A leucine on one helix of the conjugal transfer protein TrbM sits at the heart of this binding site. The starting nanobody reaches it from CDR1, CDR2 and CDR3, and around it the target offers a mix of small hydrophobic and acidic side chains.

Target: MKNTVITAVLLCAFAAGTAHAEEKADPNDPCVMVLCLAGKLDGSSPVECDPMYKSFMSIRKKNKHGFLPNHTADARKKKLNECPAADAGTVNKIISSFGRLKSF

Starting nanobody: QVQLVESGGGLVQAGASLRLSCAASGSFADARNAIPGWYRQAPGKQRELVAAISDISPGTNYADSVKGRFTISRDRAKNMVYLQMNSLKPEDTAVYYCNFLALRKYRFSNSWGQGTQVTVSS

Modelled complex:
Amino acid sequence: MKNTVITAVLLCAFAAGTAHAEEKADPNDPCVMVLCLAGKLDGSSPVECDPMYKSFMSIRKKNKHGFLPNHTADARKKKLNECPAADAGTVNKIISSFGRLKSF
Amino acid sequence: QVQLVESGGGLVQAGASLRLSCAASGSFADARNAIPGWYRQAPGKQRELVAAISDISPGTNYADSVKGRFTISRDRAKNMVYLQMNSLKPEDTAVYYCNFLALRKYRFSNSWGQGTQVTVSS
């Protein structure tokens, strides 16, 4: 009996048709965000990623004098680094290209 | 859709080696933007990252507890991801899961294998 057997035990009633363990994409999931943004660097921007682009861009730092590009990039980098599967090189490329932007 | 089939688990003695394999099926031509990884879950613990390898830039990420002992690799031609596990310890006992977080042409997927048991006896 598997403890994370979302696939093994739970298939009894309906398992056969959808045995693959796919999960719905959460726009705030840092791993989904990394993959969508990395794809954008390569010119791949499927509409399924639009909520993830919006979620990334909604991370903004400002003070009474306006938008803070460097603080924004730091906050966005922190968010992407929450993904356990993301490597530093991938995150750094994303932040170098998009981390200081007000919008796409 | 990507299907993941894991193999290579088993019962081994401390100090031994194992090689886990993860075969990804389906259209692999669209999987150029993927972050394959191995996770594990020991009894009473949460699932944790073991190793990941990024397609987007050459890079690997390892849990501190496995650095220097485990190596993740990928064979894109065969659509395989491997975890070479050397110098195994009883603390490595867990169910190991392959994960493909992939951006395909028109959709995003987060796929998990069913898991393979690794048991390391002292």

That leucine is the target's L35, counting sequentially along each chain rather than by an antibody scheme. All structures and binding changes here are computed predictions, not experimental observations. Each trial makes a substitution in the incumbent, the best design so far, and only those that rank higher are kept.

Q: What does N110D do in CDR3?

A: The ranking is essentially unchanged, so the starting design stays. N110 hydrogen bonds with the target's E23, including backbone to backbone, whereas D110 only grazes the target's A21 in a shifted pose. Those bonds may contribute little.

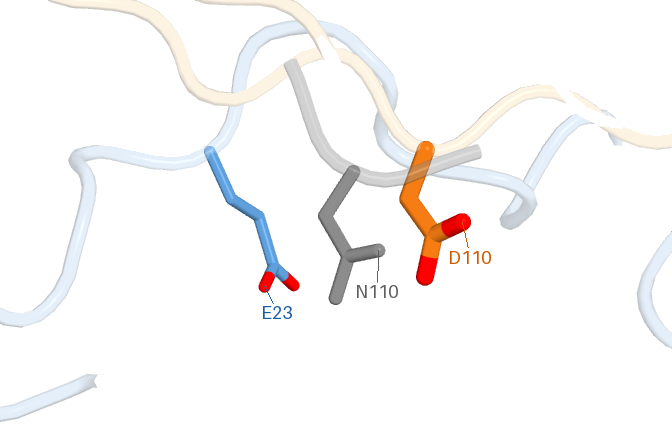
N110D beside the target's E23, with the old side chain gray, the new one orange and the target's residues blue. In every panel, a dashed line is a polar contact in that particular model; some don't hold up in repeat predictions, and the text doesn't count them.

Q: What about F108Y, also in CDR3?

A: The predicted effect is strongly positive, making this the incumbent. Like phenylalanine, tyrosine rests against the target's A25 and V32, but it trades L35 for E48 and M52. It also hydrogen bonds to the A25 backbone and, through its own backbone, to E48. The added hydroxyl plausibly anchors the ring, though new bonds elsewhere, such as binder N33 to target D42, may help.

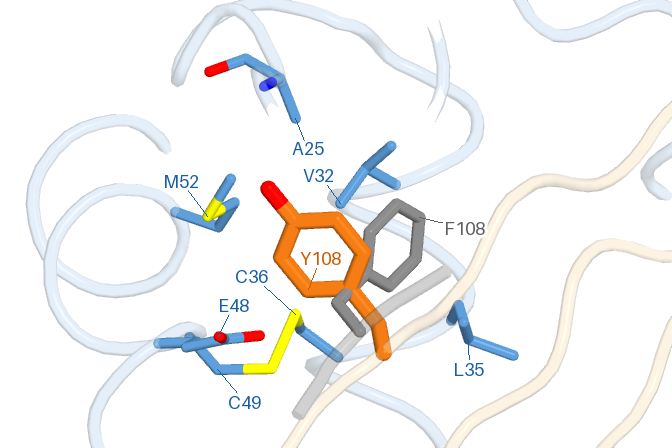
F108Y among the target's A25, V32, L35, E48 and M52.

Q: How does R107Y fare next door?

A: It ranks about level and is not kept. Either side chain lies against the target's E48, suggesting that a positive charge is not essential here.

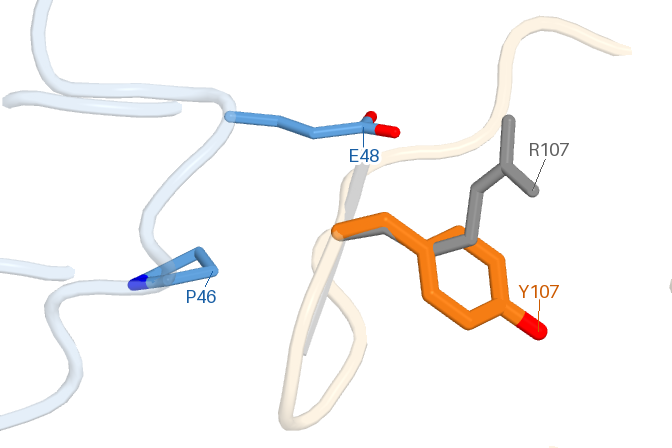
R107Y with the target's P46 and E48.

Q: What happens with I35F in CDR1?

A: The design is expected to be a weaker binder. Isoleucine touches the target's A85, and phenylalanine adds V34 and A86. But the pose shifts and binder I56 loses its backbone bond to target K93, so fitting the ring may cost more than it gains.

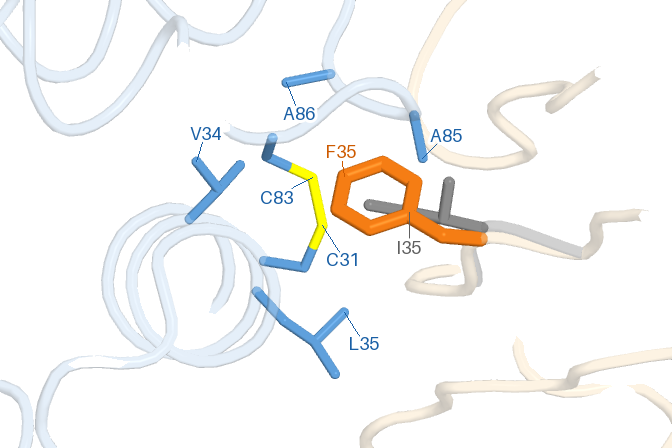
I35F near the target's V34, A85 and A86, with the old binder laid onto the new pose.

Q: And G59T in CDR2?

A: It ranks far lower. Threonine presses against the target's D87, which glycine only brushes, while binder I35 and L49 lose contact with target A85. The loop may need glycine's small size or backbone freedom.

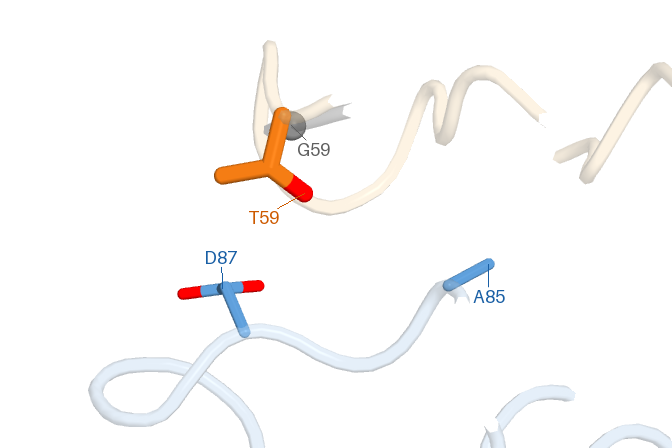
G59T by the target's A85 and D87, with the old binder overlaid on the new pose.

Q: What does Y108L do in CDR3?

A: The modelled interface deteriorates sharply. Leucine keeps the backbone bond to the target's E48 and touches L35, but gives up A25, V32 and M52. Hydrophobicity alone seems a poor replacement for a ring tipped with a hydroxyl.

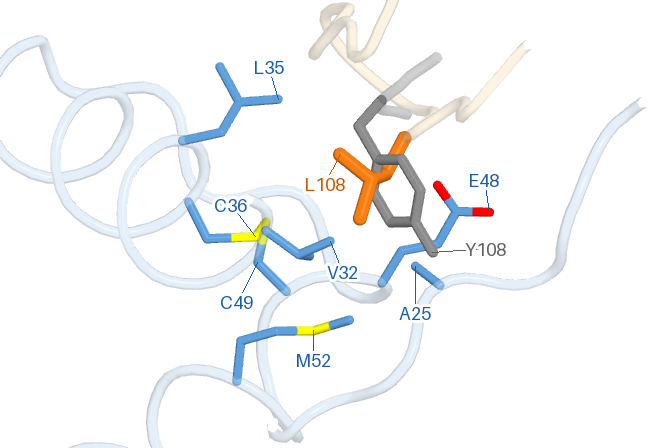
Y108L amid the target's A25, V32, L35, E48 and M52.

Q: How does CDR2 respond to S57L?

A: The predicted effect is negative. Serine hydrogen bonds to the target's D87 and T90, which leucine's side chain cannot do. In a shifted pose, it merely skims the target's A38, L41, T90 and K93.

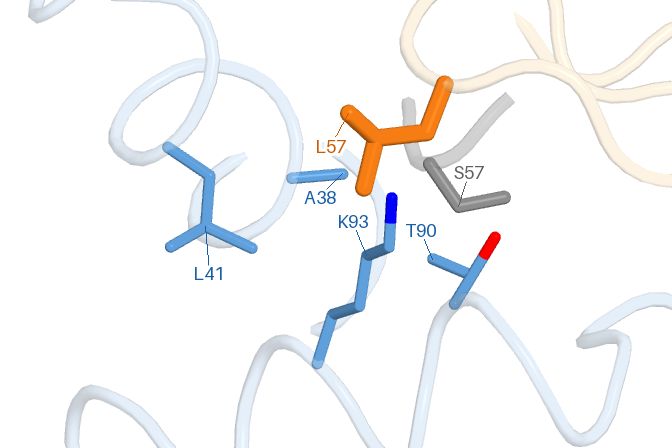
S57L with the target's A38, L41, T90 and K93, the old binder superimposed on the new pose.

Q: What comes of L103N in CDR3?

A: The design is predicted to bind much more weakly. Both residues contact the target's L35 and P46, but a polar amide is probably a poor match for those nonpolar neighbors. Elsewhere, binder S57 loses its bonds to target D87 and T90.

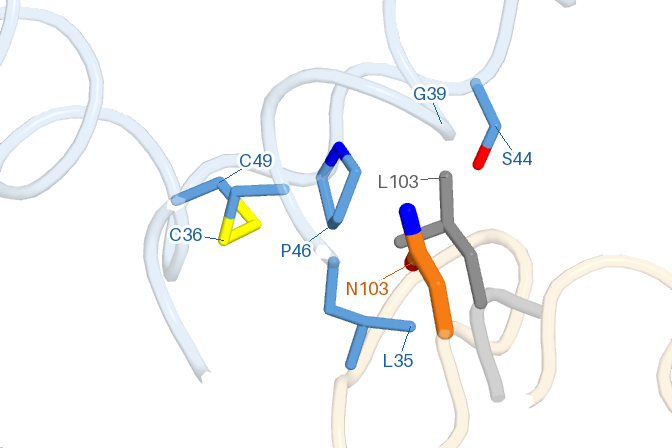
L103N beside the target's L35, C36, P46 and C49.

Q: What about R107E in the same loop?

A: This ranks far lower. Arginine lies against the target's E48, whereas glutamate hardly meets it, and binder Y108 loses its backbone bond there. Since neutral tyrosine is tolerated, repulsion between negative charges is a likely cause.

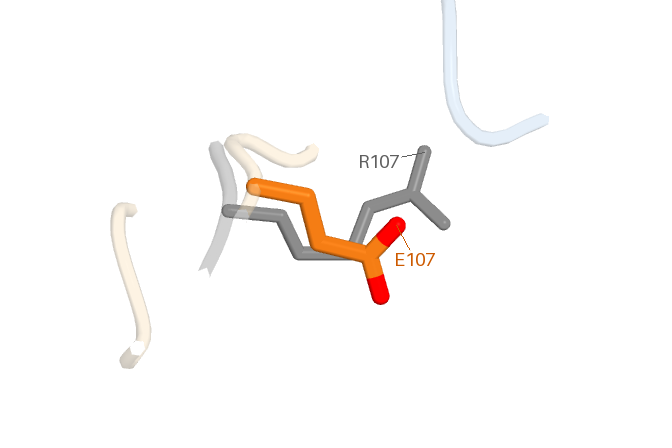
R107E with the old binder laid onto the new pose and no target residue close enough to draw.

Q: What does S54L do in CDR2?

A: The modelled interface improves, and this becomes the incumbent. Serine's hydrogen bond to the target's T90 gives way to packing against L35 and T90. The pose shifts, bringing binder N33 and I35 onto target L35 too. Covering that leucine apparently outweighs the lost polar contacts.

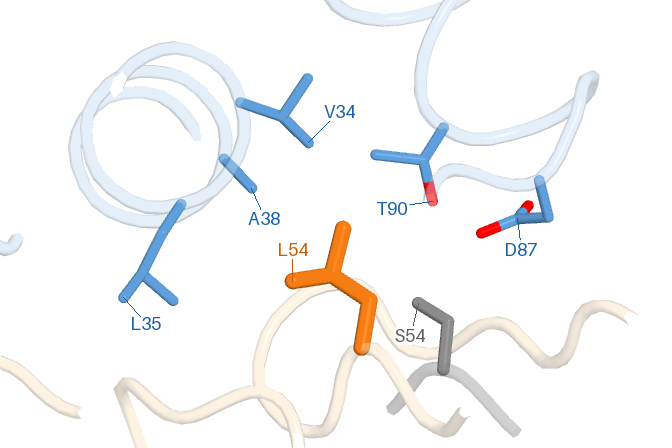
S54L among the target's V34, L35, A38, D87 and T90.

Q: How does I35F fare on this incumbent?

A: It ranks lower here too. The ring keeps isoleucine's contact with the target's L35 and adds V34, C83 and A85, while binder L103 leaves target E48. The contacts alone do not explain the drop, although both attempts suggest the ring is too bulky.

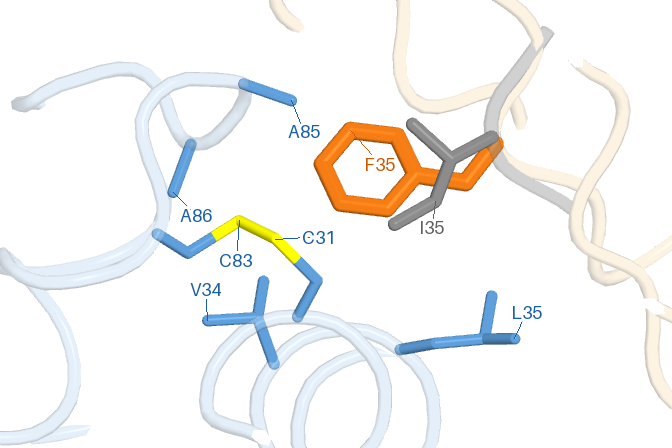
I35F with the target's V34, L35, C83 and A85.

Q: And T60R in CDR2?

A: A much weaker binder is expected. Threonine lightly touches the target's D87, and arginine finds no lasting partner. The harm may be indirect: the pose moves, separating binder N33 from target L35 and binder I56 from target G39 and D42.

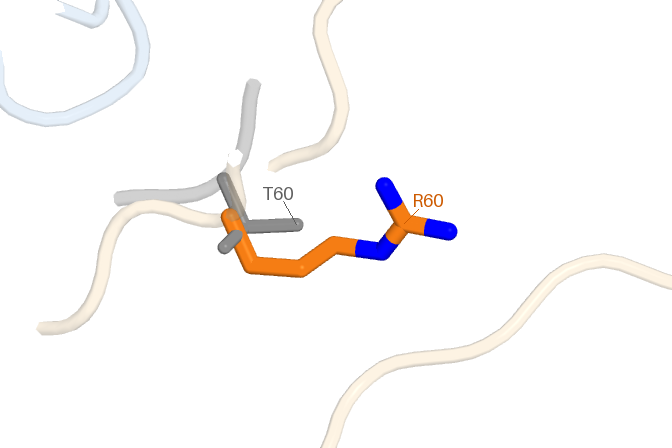
T60R with the old binder overlaid on the new pose and no target residue near enough to show.

Q: What happens with S57W in that loop?

A: The predicted effect is strongly negative. Tryptophan spreads over the target's A38, L41, T90 and K93, but forfeits the hydrogen bonds serine now makes to T90 and K93. Together with S57L, this suggests the position needs a small polar residue.

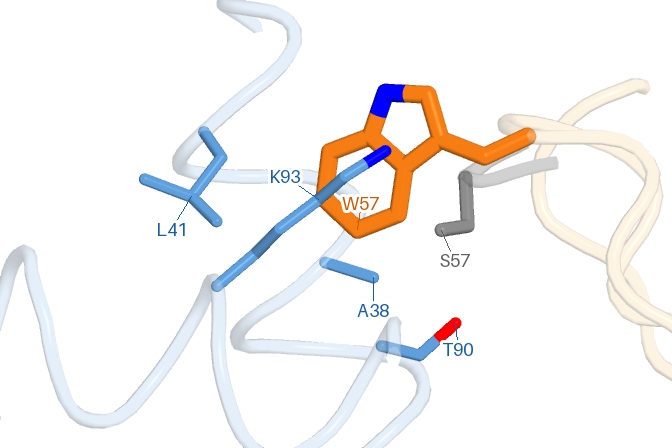
S57W beside the target's A38, L41, T90 and K93.

Q: What about nearby G59W?

A: The design ranks far lower. Glycine just grazes the target's D87 and T90, while tryptophan leans on D87 and K93. The pose shifts and binder S57 loses its backbone bond to K93. As with threonine, adding a side chain seems to unsettle other contacts.

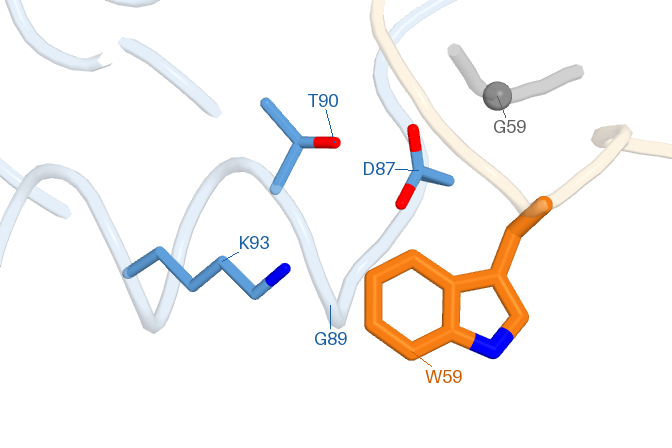
G59W near the target's D87, G89, T90 and K93.

Q: How does I56Y do, still in CDR2?

A: The modelled interface deteriorates greatly. Tyrosine retains the target's A38 and G39 but exchanges D42 for S44. Binder S57 loses its packing against target T90 and its backbone bond to K93, perhaps because the larger ring displaces the loop.

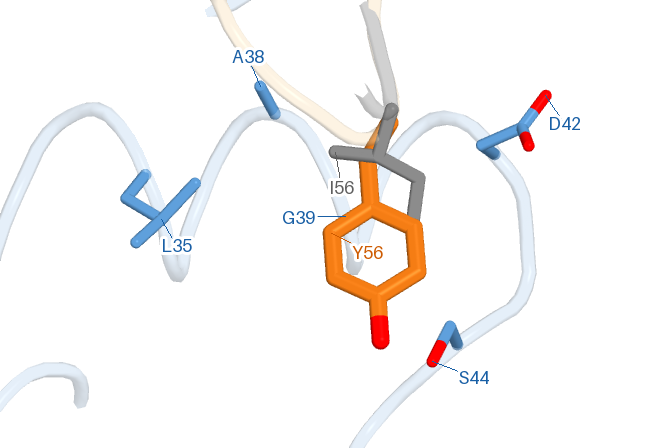
I56Y with the target's A38, G39, D42 and S44.

Q: What does L54N do in CDR2?

A: Much weaker binding is predicted. Asparagine hydrogen bonds to the target's D87 and T90 but abandons L35. As the pose shifts, binder N33 also leaves that leucine, and binder I56 leaves target G39 and D42. The new bonds appear unable to repay the lost packing.

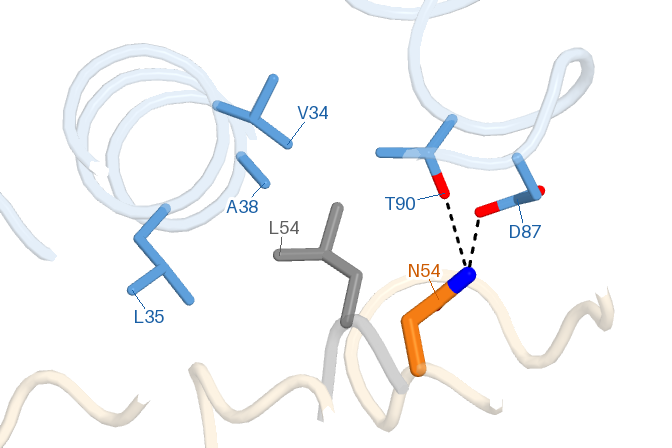
L54N among the target's L35, D87 and T90.

Q: And L54I?

A: This design is predicted to bind more tightly and becomes the incumbent. Isoleucine keeps the target's T90 and swaps L35 for A86, while binder L103 gains target C49. Direct contact with L35 thus seems optional for a hydrophobic residue here, and isoleucine's branching may simply fit better.

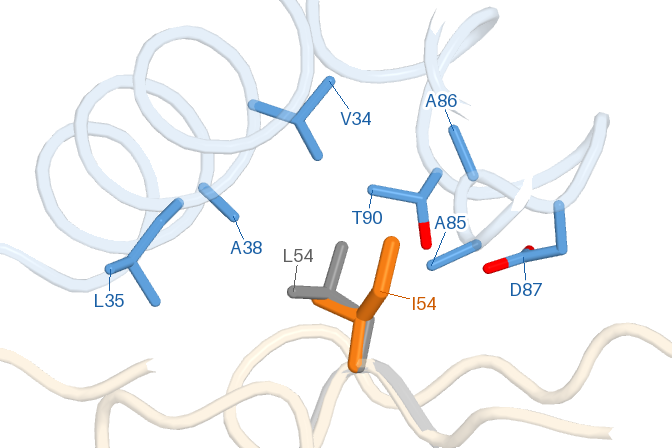
L54I beside the target's L35, A85, A86 and T90.

The best design overall carries S54I+F108Y. It ranks far higher than the start, and its interface is modelled with confidence.

Final nanobody: QVQLVESGGGLVQAGASLRLSCAASGSFADARNAIPGWYRQAPGKQRELVAAIIDISPGTNYADSVKGRFTISRDRAKNMVYLQMNSLKPEDTAVYYCNFLALRKYRYSNSWGQGTQVTVSS

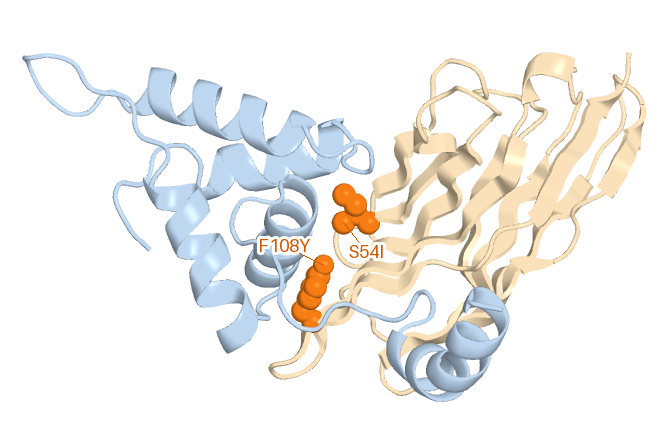
The whole final complex, with the target pale blue, the binder pale orange and the side chains changed by S54I+F108Y as orange spheres.

For this target, the predictions favor a binder that surrounds TrbM's L35, as the nanobody's N33, I35, L101 and L103 do. In CDR3, they prefer leucine to a polar amide at 103, and tyrosine at 108 against the target's A25 and V32, although its hydrogen bond to A25 is not evident in the final model. In CDR2, they favor branched hydrophobic side chains at 54 and 56, with isoleucine the best tried at each. Serine at 57 supplies hydrogen bonds to the target's T90 and K93, and 59 is best left as glycine.

The predictions argue against a negative charge at binder position 107 near the target's E48, arginine at 60, and large rings at 35, 56, 57 or 59. Touching more of this target often fails to help, so the favored side chains are those that fit while preserving the packing around them.